# Mutating a nanobody against a Neokomagataea response regulator

The target was a response regulator from Neokomagataea: MTHSRTALVVEDDFIIRLCLTEFLEGEGFSVAEASGLEEVEAILDGGTTFDVLITDYYLTNSTGPEVVSAARKKQPSLPVIYISGNDVAPDGTSPLARHLTKPYALEDVLSAIDALTISSSR

The starting nanobody, numbered sequentially along its chain, was: QVQLQESGGGVVGPGGSLRLACAFSGRLDGIYLMAWFRQTPGEERDFVAAIFVRGGNTSYGDFVEGRFTITRDNAKNTVNLQMNFLKPEDTADYYCAAVEMDGGGIVYLYWGQGTQVTVSS

The predicted pose of the binder on its target:
Amino acid sequence: MTHSRTALVVEDDFIIRLCLTEFLEGEGFSVAEASGLEEVEAILDGGTTFDVLITDYYLTNSTGPEVVSAARKKQPSLPVIYISGNDVAPDGTSPLARHLTKPYALEDVLSAIDALTISSSR
Amino acid sequence: QVQLQESGGGVVGPGGSLRLACAFSGRLDGIYLMAWFRQTPGEERDFVAAIFVRGGNTSYGDFVEGRFTITRDNAKNTVNLQMNFLKPEDTADYYCAAVEMDGGGIVYLYWGQGTQVTVSS
Repeated sequence: MTHSRTALVVEDDFIIRLCLTEFLEGEGFSVAEASGLEEVEAILDGGTTFDVLITDYYLTNSTGPEVVSAARKKQPSLPVIYISGNDVAPDGTSPLARHLTKPYALEDVLSAIDALTISSSR
Repeated sequence: QVQLQESGGGVVGPGGSLRLACAFSGRLDGIYLMAWFRQTPGEERDFVAAIFVRGGNTSYGDFVEGRFTITRDNAKNTVNLQMNFLKPEDTADYYCAAVEMDGGGIVYLYWGQGTQVTVSS
């Protein structure tokens, strides 16, 4: 019951979010979904914690960094995957972050998760 | 290219049933999922149901509450939405969608023109 990895997926495009969620659930994750910062804050206020946060860099009314800032108030070492277009220069040399540039394969998301969670967990 | 055509909309009383169909044509080999959305004037499109091409898993919007069933008919190249126990709140334009995923994971979205469902009290 408590052994599945948990992910928070933050994406304002519902179809893309549905595809990511189905993929991750097929890989054994338990997934919570949000479309932006307000929904993320509501989930976090409910006390749920996550093994990884996957967020678009730009969202309709917020940004990925704002989402990450909110989540890391509760989990300071939360591993993060940013998804962005070519107009975002990666500045993440952090061991707690990976950047995926569109276009990406769904398998790249899983590979990035494995790299982050293996190195940050026992 | 993928073309989508909805049919089956109409007027029904509360508690009634309708069956929507979405006919697909063109190249379908890259399609990852097929879905239904609905929209009332002035609102954003709401997710209704999806069926994933691989495995046939389905997903539904919360408001569906077990009342709708999405199915795929490979022989007819259609995706159907059986809608039961309809409520006035289900009144909307219903849109079929197809999601194509290429080898690089890029998502392309195709929409039909819509079919109107009206549930009159």

Every structure and binding outcome here was predicted by computation, and none was measured in an experiment.

## Step 1

The binder received phenylalanine in place of Leu33 in CDR1 and isoleucine in place of Ser59 in CDR2. The starting design had no reliable placement on the target, so neither old residue had assignable contacts.

Scored against the target, this variant showed essentially no change in predicted affinity. Its placement was also uncertain, and the starting design remained the incumbent, the best so far.

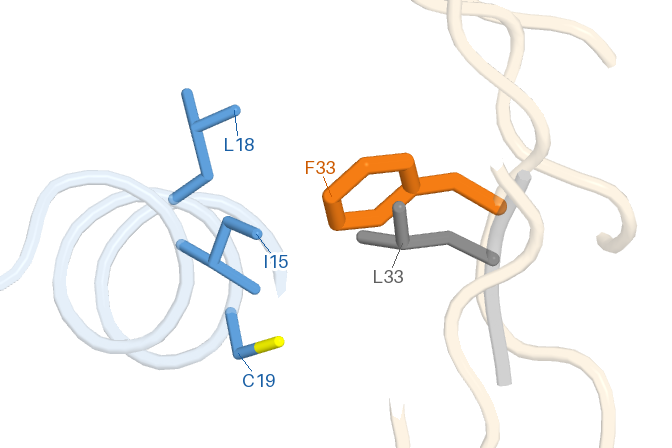
Phenylalanine (orange) in place of the binder's Leu33 (gray), with target Ile15, Leu18 and Cys19 in blue. The close-ups each come from a single predicted structure, whose polar contacts are dashed; a bond that most other predictions lack is treated as absent in the text.

## Step 2

Next came tyrosine in place of Leu33 and, in CDR2, arginine in place of Phe52 and serine in place of Asn57. The old residues' partners were unknown.

This variant probably bound less strongly, according to the prediction, and was dropped. No dependable pose emerged to explain why.

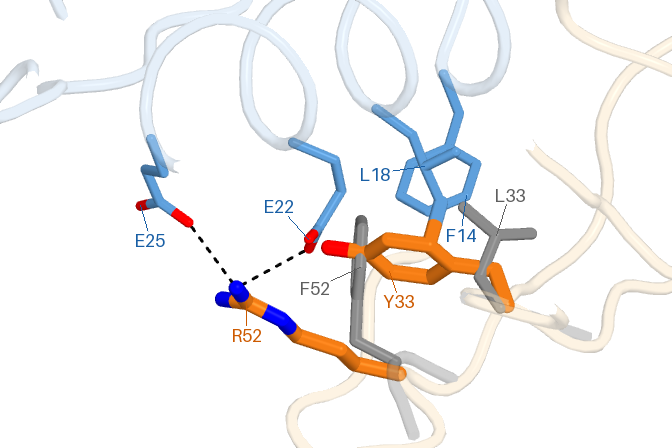
Tyrosine and arginine in place of Leu33 and Phe52, the old binder overlaid on the new pose, with target Phe14, Leu18, Glu22 and Glu25.

## Step 3

The mutations were glycine in place of Leu33 and alanine in place of Ser59, shrinking two binder residues whose contacts were still undefined.

In this model, they appeared to leave the nanobody no better or worse at binding. Its position stayed unresolved, and neither was kept.

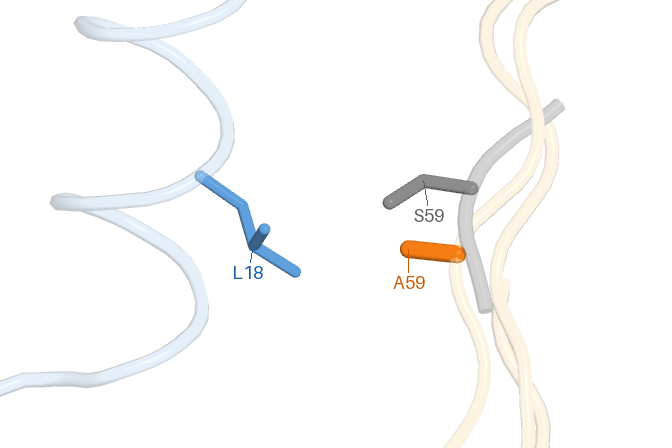
Alanine in place of Ser59, with target Leu18.

## Step 4

The binder took arginine in place of Gly55 in CDR2 and arginine in place of Gly104 in CDR3. Neither glycine had a known partner.

In the prediction, this looked like a better binder than the incumbent, and both mutations were carried forward. A credible pose appeared, with Arg55 forming a salt bridge to target Glu22 and Arg104 just grazing target Ala105. The charge pair plausibly anchored the binder on the target's helix, though neither arginine was tested alone.

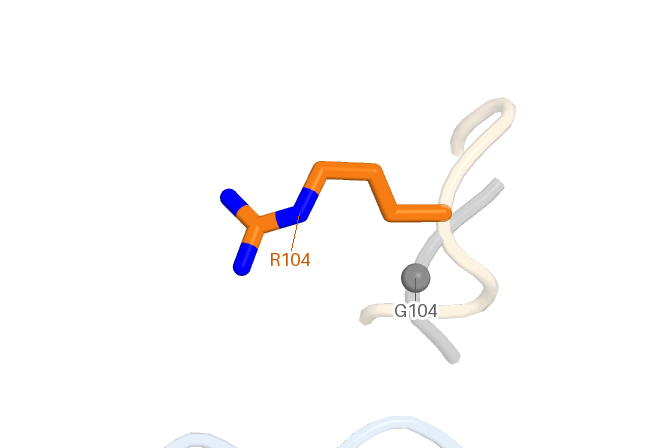
Arginine in place of Gly104, with the old binder overlaid on the new pose.

## Step 5

This step put phenylalanine in place of Tyr32 (CDR1), phenylalanine in place of Val53 (CDR2) and leucine in place of Met101 (CDR3). Tyr32 had rested against target Cys19 and hydrogen-bonded to target Glu22. Met101 had touched target Leu106, while Val53 had no lasting contact.

Computationally, the variant bound very favorably compared with the incumbent, and replaced it. Phe32 nestled among target Cys19, Glu22, Phe23 and Leu106, Leu101 kept methionine's contact, and Phe53 found no steady partner. Binder Arg55 added a salt bridge to target Glu25 and binder Ile106 reached target Ala105, although framework Phe47 left target Leu18. Shedding the tyrosine hydroxyl may have suited this largely nonpolar patch, but the three mutations' effects could not be separated.

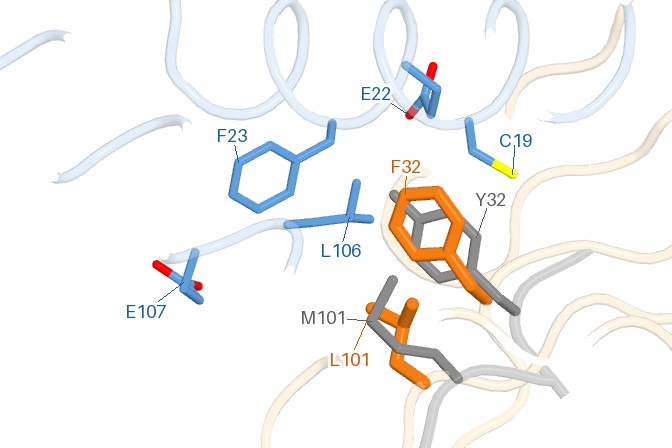
Phenylalanine and leucine in place of Tyr32 and Met101, with target Cys19, Glu22, Phe23 and Leu106.

## Step 6

The binder received arginine in place of Phe52 and isoleucine in place of Gly105 in CDR3. Phe52 had lain against target Leu18 and Glu22, and Gly105 had shared a backbone-to-backbone hydrogen bond with target Leu106.

Against the target, the variant showed a large loss in predicted affinity and was discarded. The pose shifted. Arg52 bonded to the backbone of target Glu22 but gave up Leu18, Ile105 lost glycine's hydrogen bond, and binder Arg55 lost its salt bridges. A branched side chain may have hindered the close backbone approach that glycine allowed.

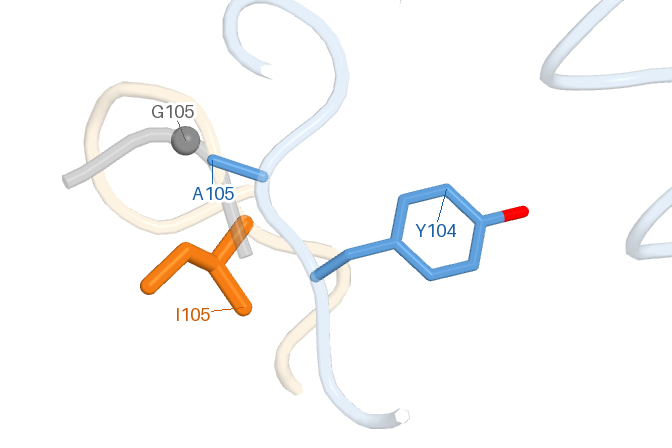
Isoleucine in place of Gly105, with target Tyr104 and Ala105.

## Step 7

The mutations were lysine in place of Arg55 and serine in place of Val107 in CDR3. Arg55 had paired with target Glu22 and Glu25 and touched Gly26, while Val107 had leaned on target Leu106.

By prediction, this variant probably bound far less strongly, so the incumbent stayed. Neither new residue held a steady contact, and binder Phe32 also lost target Leu106. Positive charge alone seemed insufficient, perhaps because arginine's broad guanidinium group spans neighboring carboxylates more readily. Serine also removed nonpolar surface.

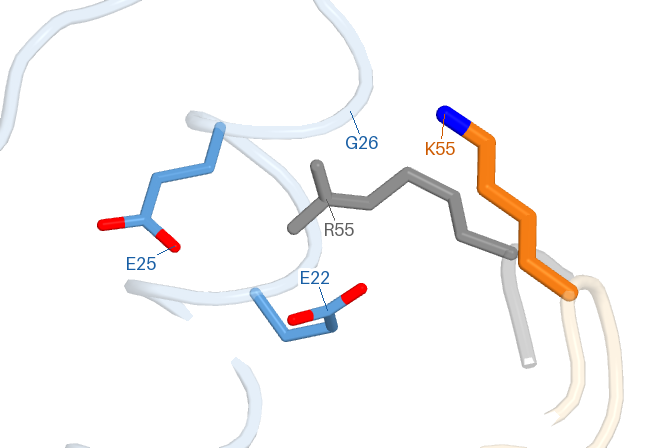
Lysine in place of Arg55, with target Glu22, Glu25 and Gly26.

## Step 8

Next came aspartate in place of Leu33 and alanine in place of Leu101. These leucines had touched target Leu18 and Leu106, respectively.

In this model, the pair appeared to leave the nanobody much worse at binding, and was not kept. No trustworthy pose remained. Putting a charge beside one target leucine while withdrawing from another could have undermined the hydrophobic contact.

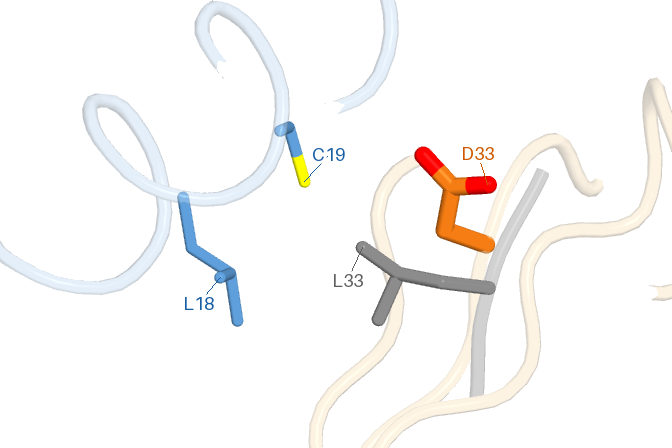
Aspartate in place of Leu33, with target Leu18 and Cys19.

## Step 9

The binder took histidine in place of Phe32, isoleucine in place of Arg54 (CDR2) and tyrosine in place of Val107. Phe32 had contacted target Cys19, Glu22, Phe23 and Leu106, Arg54 had brushed target Phe23, and Val107 had met target Leu106.

As modelled, this looked like a worse binder than the incumbent and was set aside. His32 kept only target Cys19, and Ile54 had no stable partner. Tyr107 lay against target Asp13, Ile15 and Ile16, hydrogen-bonding to the aspartate, while other contacts rearranged. These additions apparently did not offset the packing lost with the smaller, more polar histidine.

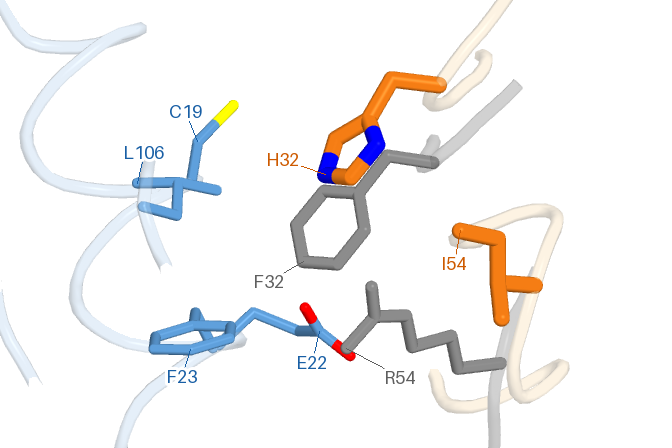
Histidine and isoleucine in place of Phe32 and Arg54, with target Cys19, Glu22, Phe23 and Leu106.

## Step 10

CDR3 received valine in place of Ile106 and histidine in place of Tyr108. Ile106 had sat against the target's loop at Pro103 and Ala105, whereas Tyr108 had no persistent contact.

Computationally, this variant bound favorably compared with the incumbent, and both mutations were adopted. Val106 retained only target Ala105, and His108 found no steady partner. The contacts did not explain the gain.

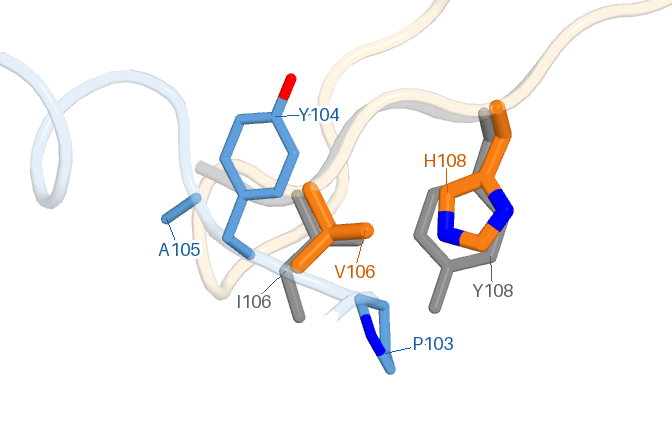
Valine and histidine in place of Ile106 and Tyr108, with target Pro103, Tyr104 and Ala105.

## Step 11

The mutations were threonine in place of Leu28 (CDR1) and phenylalanine in place of Val99 (CDR3). Leu28 had no regular partner, and Val99 had touched target Cys19.

Scored against the target, the variant suffered a large loss in predicted affinity and was rejected. It could no longer be placed reliably. The ring may have been too bulky for valine's space, although an indirect effect of Thr28 remained possible.

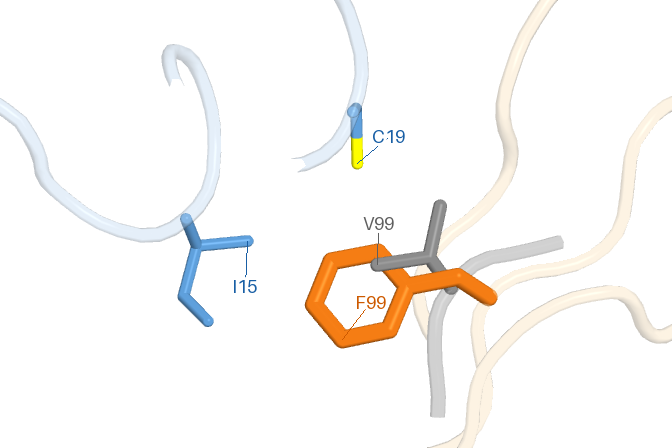
Phenylalanine in place of Val99, with target Ile15 and Cys19.

## Step 12

This step put tyrosine in place of Phe52 and aspartate in place of Gly105. Phe52 had covered target Leu18 and Glu22, and Gly105 had bonded to the backbone of target Leu106.

The variant probably bound much less strongly, by the model's estimate, and was dropped. Tyr52 lost target Leu18. Asp105 preserved the backbone bond and touched target Ala105, but sat near target Glu107. Repulsion between those carboxylates was one likely cost, and the more polar ring another.

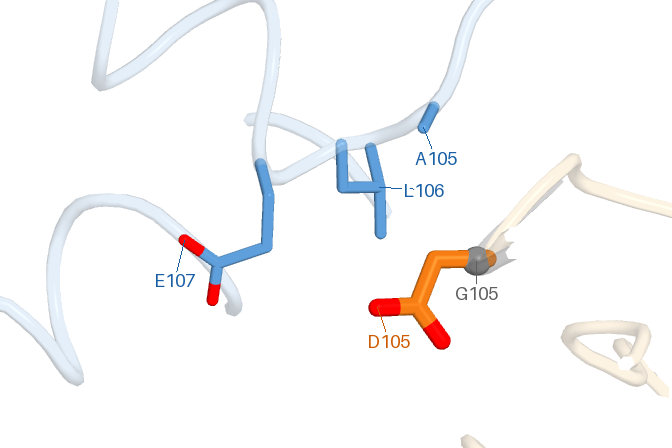
Aspartate in place of Gly105, with target Ala105, Leu106 and Glu107.

## Step 13

The binder received threonine in place of Asn57 and phenylalanine in place of Val99. Asn57 had hydrogen-bonded to target Glu22, and Val99 had abutted target Cys19.

In this model, the mutations appeared to leave the nanobody far worse at binding, so neither was kept. Thr57 lost the hydrogen bond. Phe99 touched target Ile15 as well as Cys19, but binder Phe32 lost target Glu22 and Phe23, suggesting that added bulk disturbed neighboring contacts.

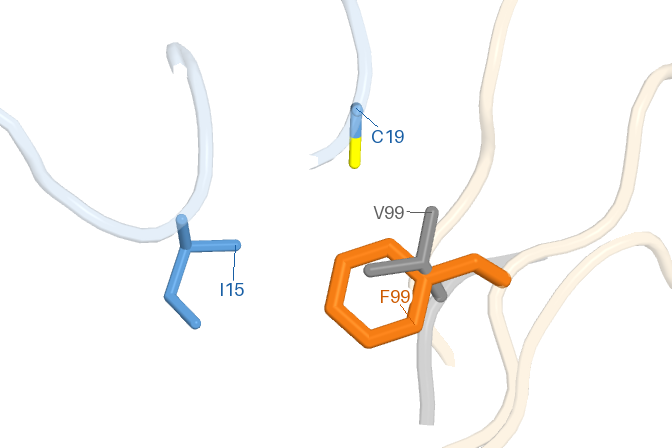
Phenylalanine in place of Val99, with target Ile15 and Cys19.

## Step 14

Next came leucine in place of Val99 and leucine in place of Val107. The valines had met target Cys19 and Leu106, respectively.

In the prediction, this looked like a much worse binder than the incumbent, which stayed. Both contacts survived, with Leu99 adding target Ile15 and Leu107 adding target Cys19. However, framework Trp111 lost target Ile15, and binder Arg55 no longer lay snugly against target Glu25. Even one extra carbon at each site may have overfilled a close fit.

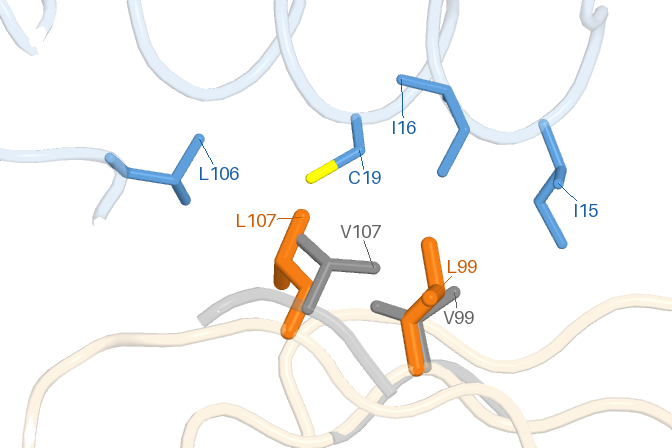
Leucines in place of Val99 and Val107, with target Ile15, Ile16, Cys19 and Leu106.

## Step 15

The mutations were methionine in place of Phe52 and tyrosine in place of Leu109 in CDR3. Phe52 had pressed on target Leu18 and Glu22, and Leu109 on target Ile15.

Computationally, the variant bound very unfavorably compared with the incumbent and was discarded. It had no convincing pose, perhaps because two nonpolar contacts were reshaped at once.

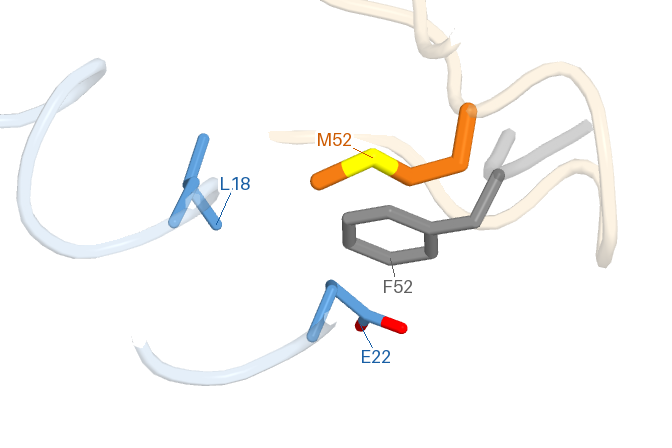
Methionine in place of Phe52, with target Leu18 and Glu22.

## Step 16

The binder took arginine in place of Leu33 and tyrosine in place of Phe52. Both old residues had touched target Leu18, with Phe52 also reaching target Glu22.

Against the target, the variant showed a steep loss in predicted affinity and was not retained. Its placement became uncertain. As with aspartate earlier, a charge at binder position 33 may have suited the target's leucine poorly, though tyrosine could also have contributed.

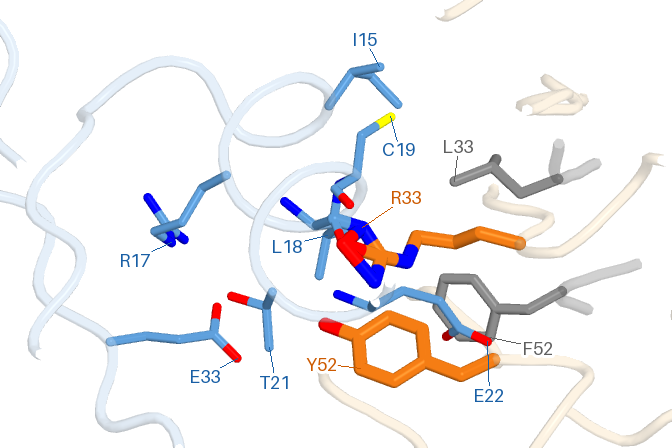
Arginine and tyrosine in place of Leu33 and Phe52, with target residues including Ile15, Leu18, Cys19 and Glu22.

## Step 17

This step combined tyrosine in place of Phe52 with leucine in place of Val99. Phe52 had contacted target Leu18 and Glu22, and Val99 target Cys19.

According to the prediction, the variant probably bound far less strongly, and the incumbent stood. Tyr52 again lost target Leu18, while Leu99 kept target Cys19. Binder Leu33 gained target Ile15 and Cys19, but binder Phe32 lost target Leu106 and Trp111 lost target Ile15. Both enlargements plausibly disturbed the fit.

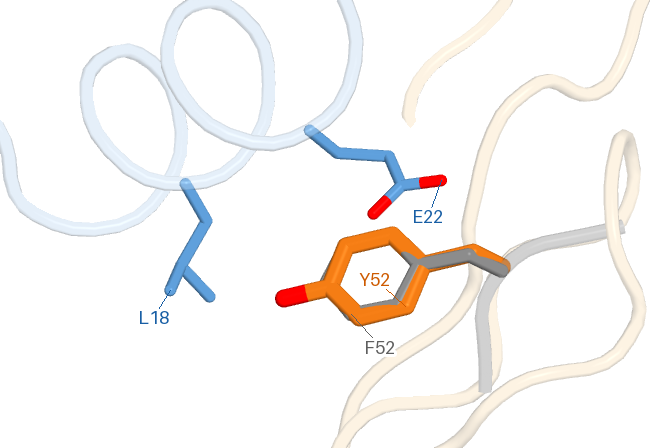
Tyrosine in place of Phe52, with target Leu18 and Glu22.

## Step 18

The binder received serine in place of Asn57 and threonine in place of Val106. Asn57 had hydrogen-bonded to target Glu22, and Val106 had rested on target Ala105.

In this model, the pair appeared to leave the nanobody much worse at binding, and was dropped. Ser57 kept a hydrogen bond to target Glu22, but Thr106 left target Ala105 and only skimmed Pro103 and Tyr104. Threonine resembles valine in shape, so its polarity was a plausible cause, though serine could not be cleared.

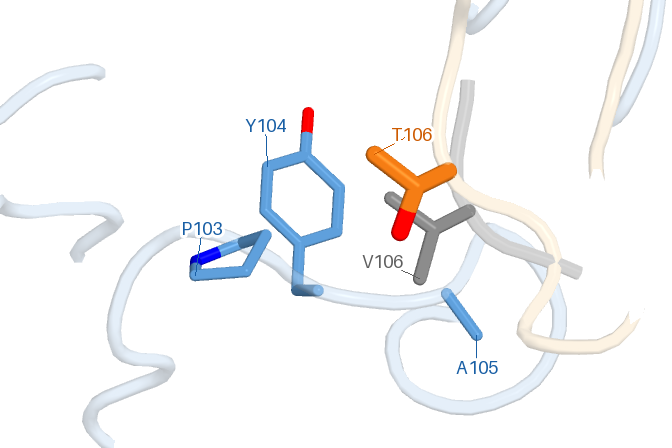
Threonine in place of Val106, with target Pro103, Tyr104 and Ala105.

## What this target wants from a binder

The best design arose in step 10 and was predicted to bind far better than the start: QVQLQESGGGVVGPGGSLRLACAFSGRLDGIFLMAWFRQTPGEERDFVAAIFFRRGNTSYGDFVEGRFTITRDNAKNTVNLQMNFLKPEDTADYYCAAVELDGRGVVHLYWGQGTQVTVSS

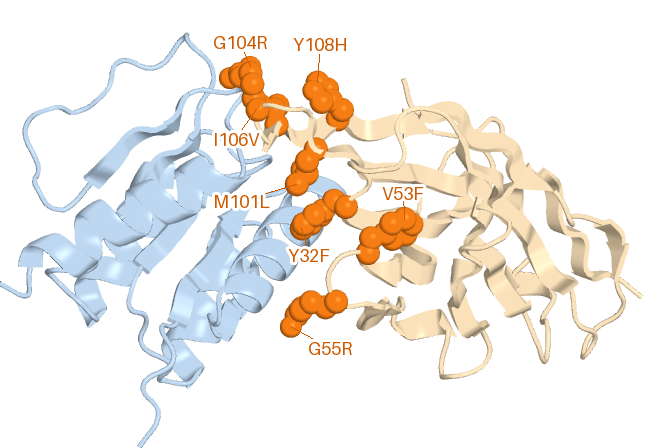
The final complex, with the target pale blue, the binder pale orange and side chains that differ from the start as orange spheres.

The predictions favored a closely fitted nonpolar surface against the target's helices. Binder Phe32 spanned target Cys19, Glu22, Phe23 and Leu106, while binder Leu33 and Phe52 covered target Leu18. Compact Val99 met target Cys19, and binder Leu101 and Val107 met target Leu106. Framework Phe37, Phe47 and Trp111, with CDR3 Leu109, together covered target Phe14, Ile15 and Leu18.

For target Glu22 and Glu25, the predictions favored arginine at binder position 55, with Asn57 also bonding to Glu22. Around the target's loop, they favored binder Gly105, with its backbone hydrogen bond, and nonpolar Val106 against target Ala105.

They disfavored designs with charge at binder position 33, anything tried in place of Phe52 or Gly105, extra bulk at 99, lysine at 55, or more polar residues at 32, 106 and 107. Added contacts did not guarantee better predicted binding, and because mutations always came in groups, each single-position preference remained an inference.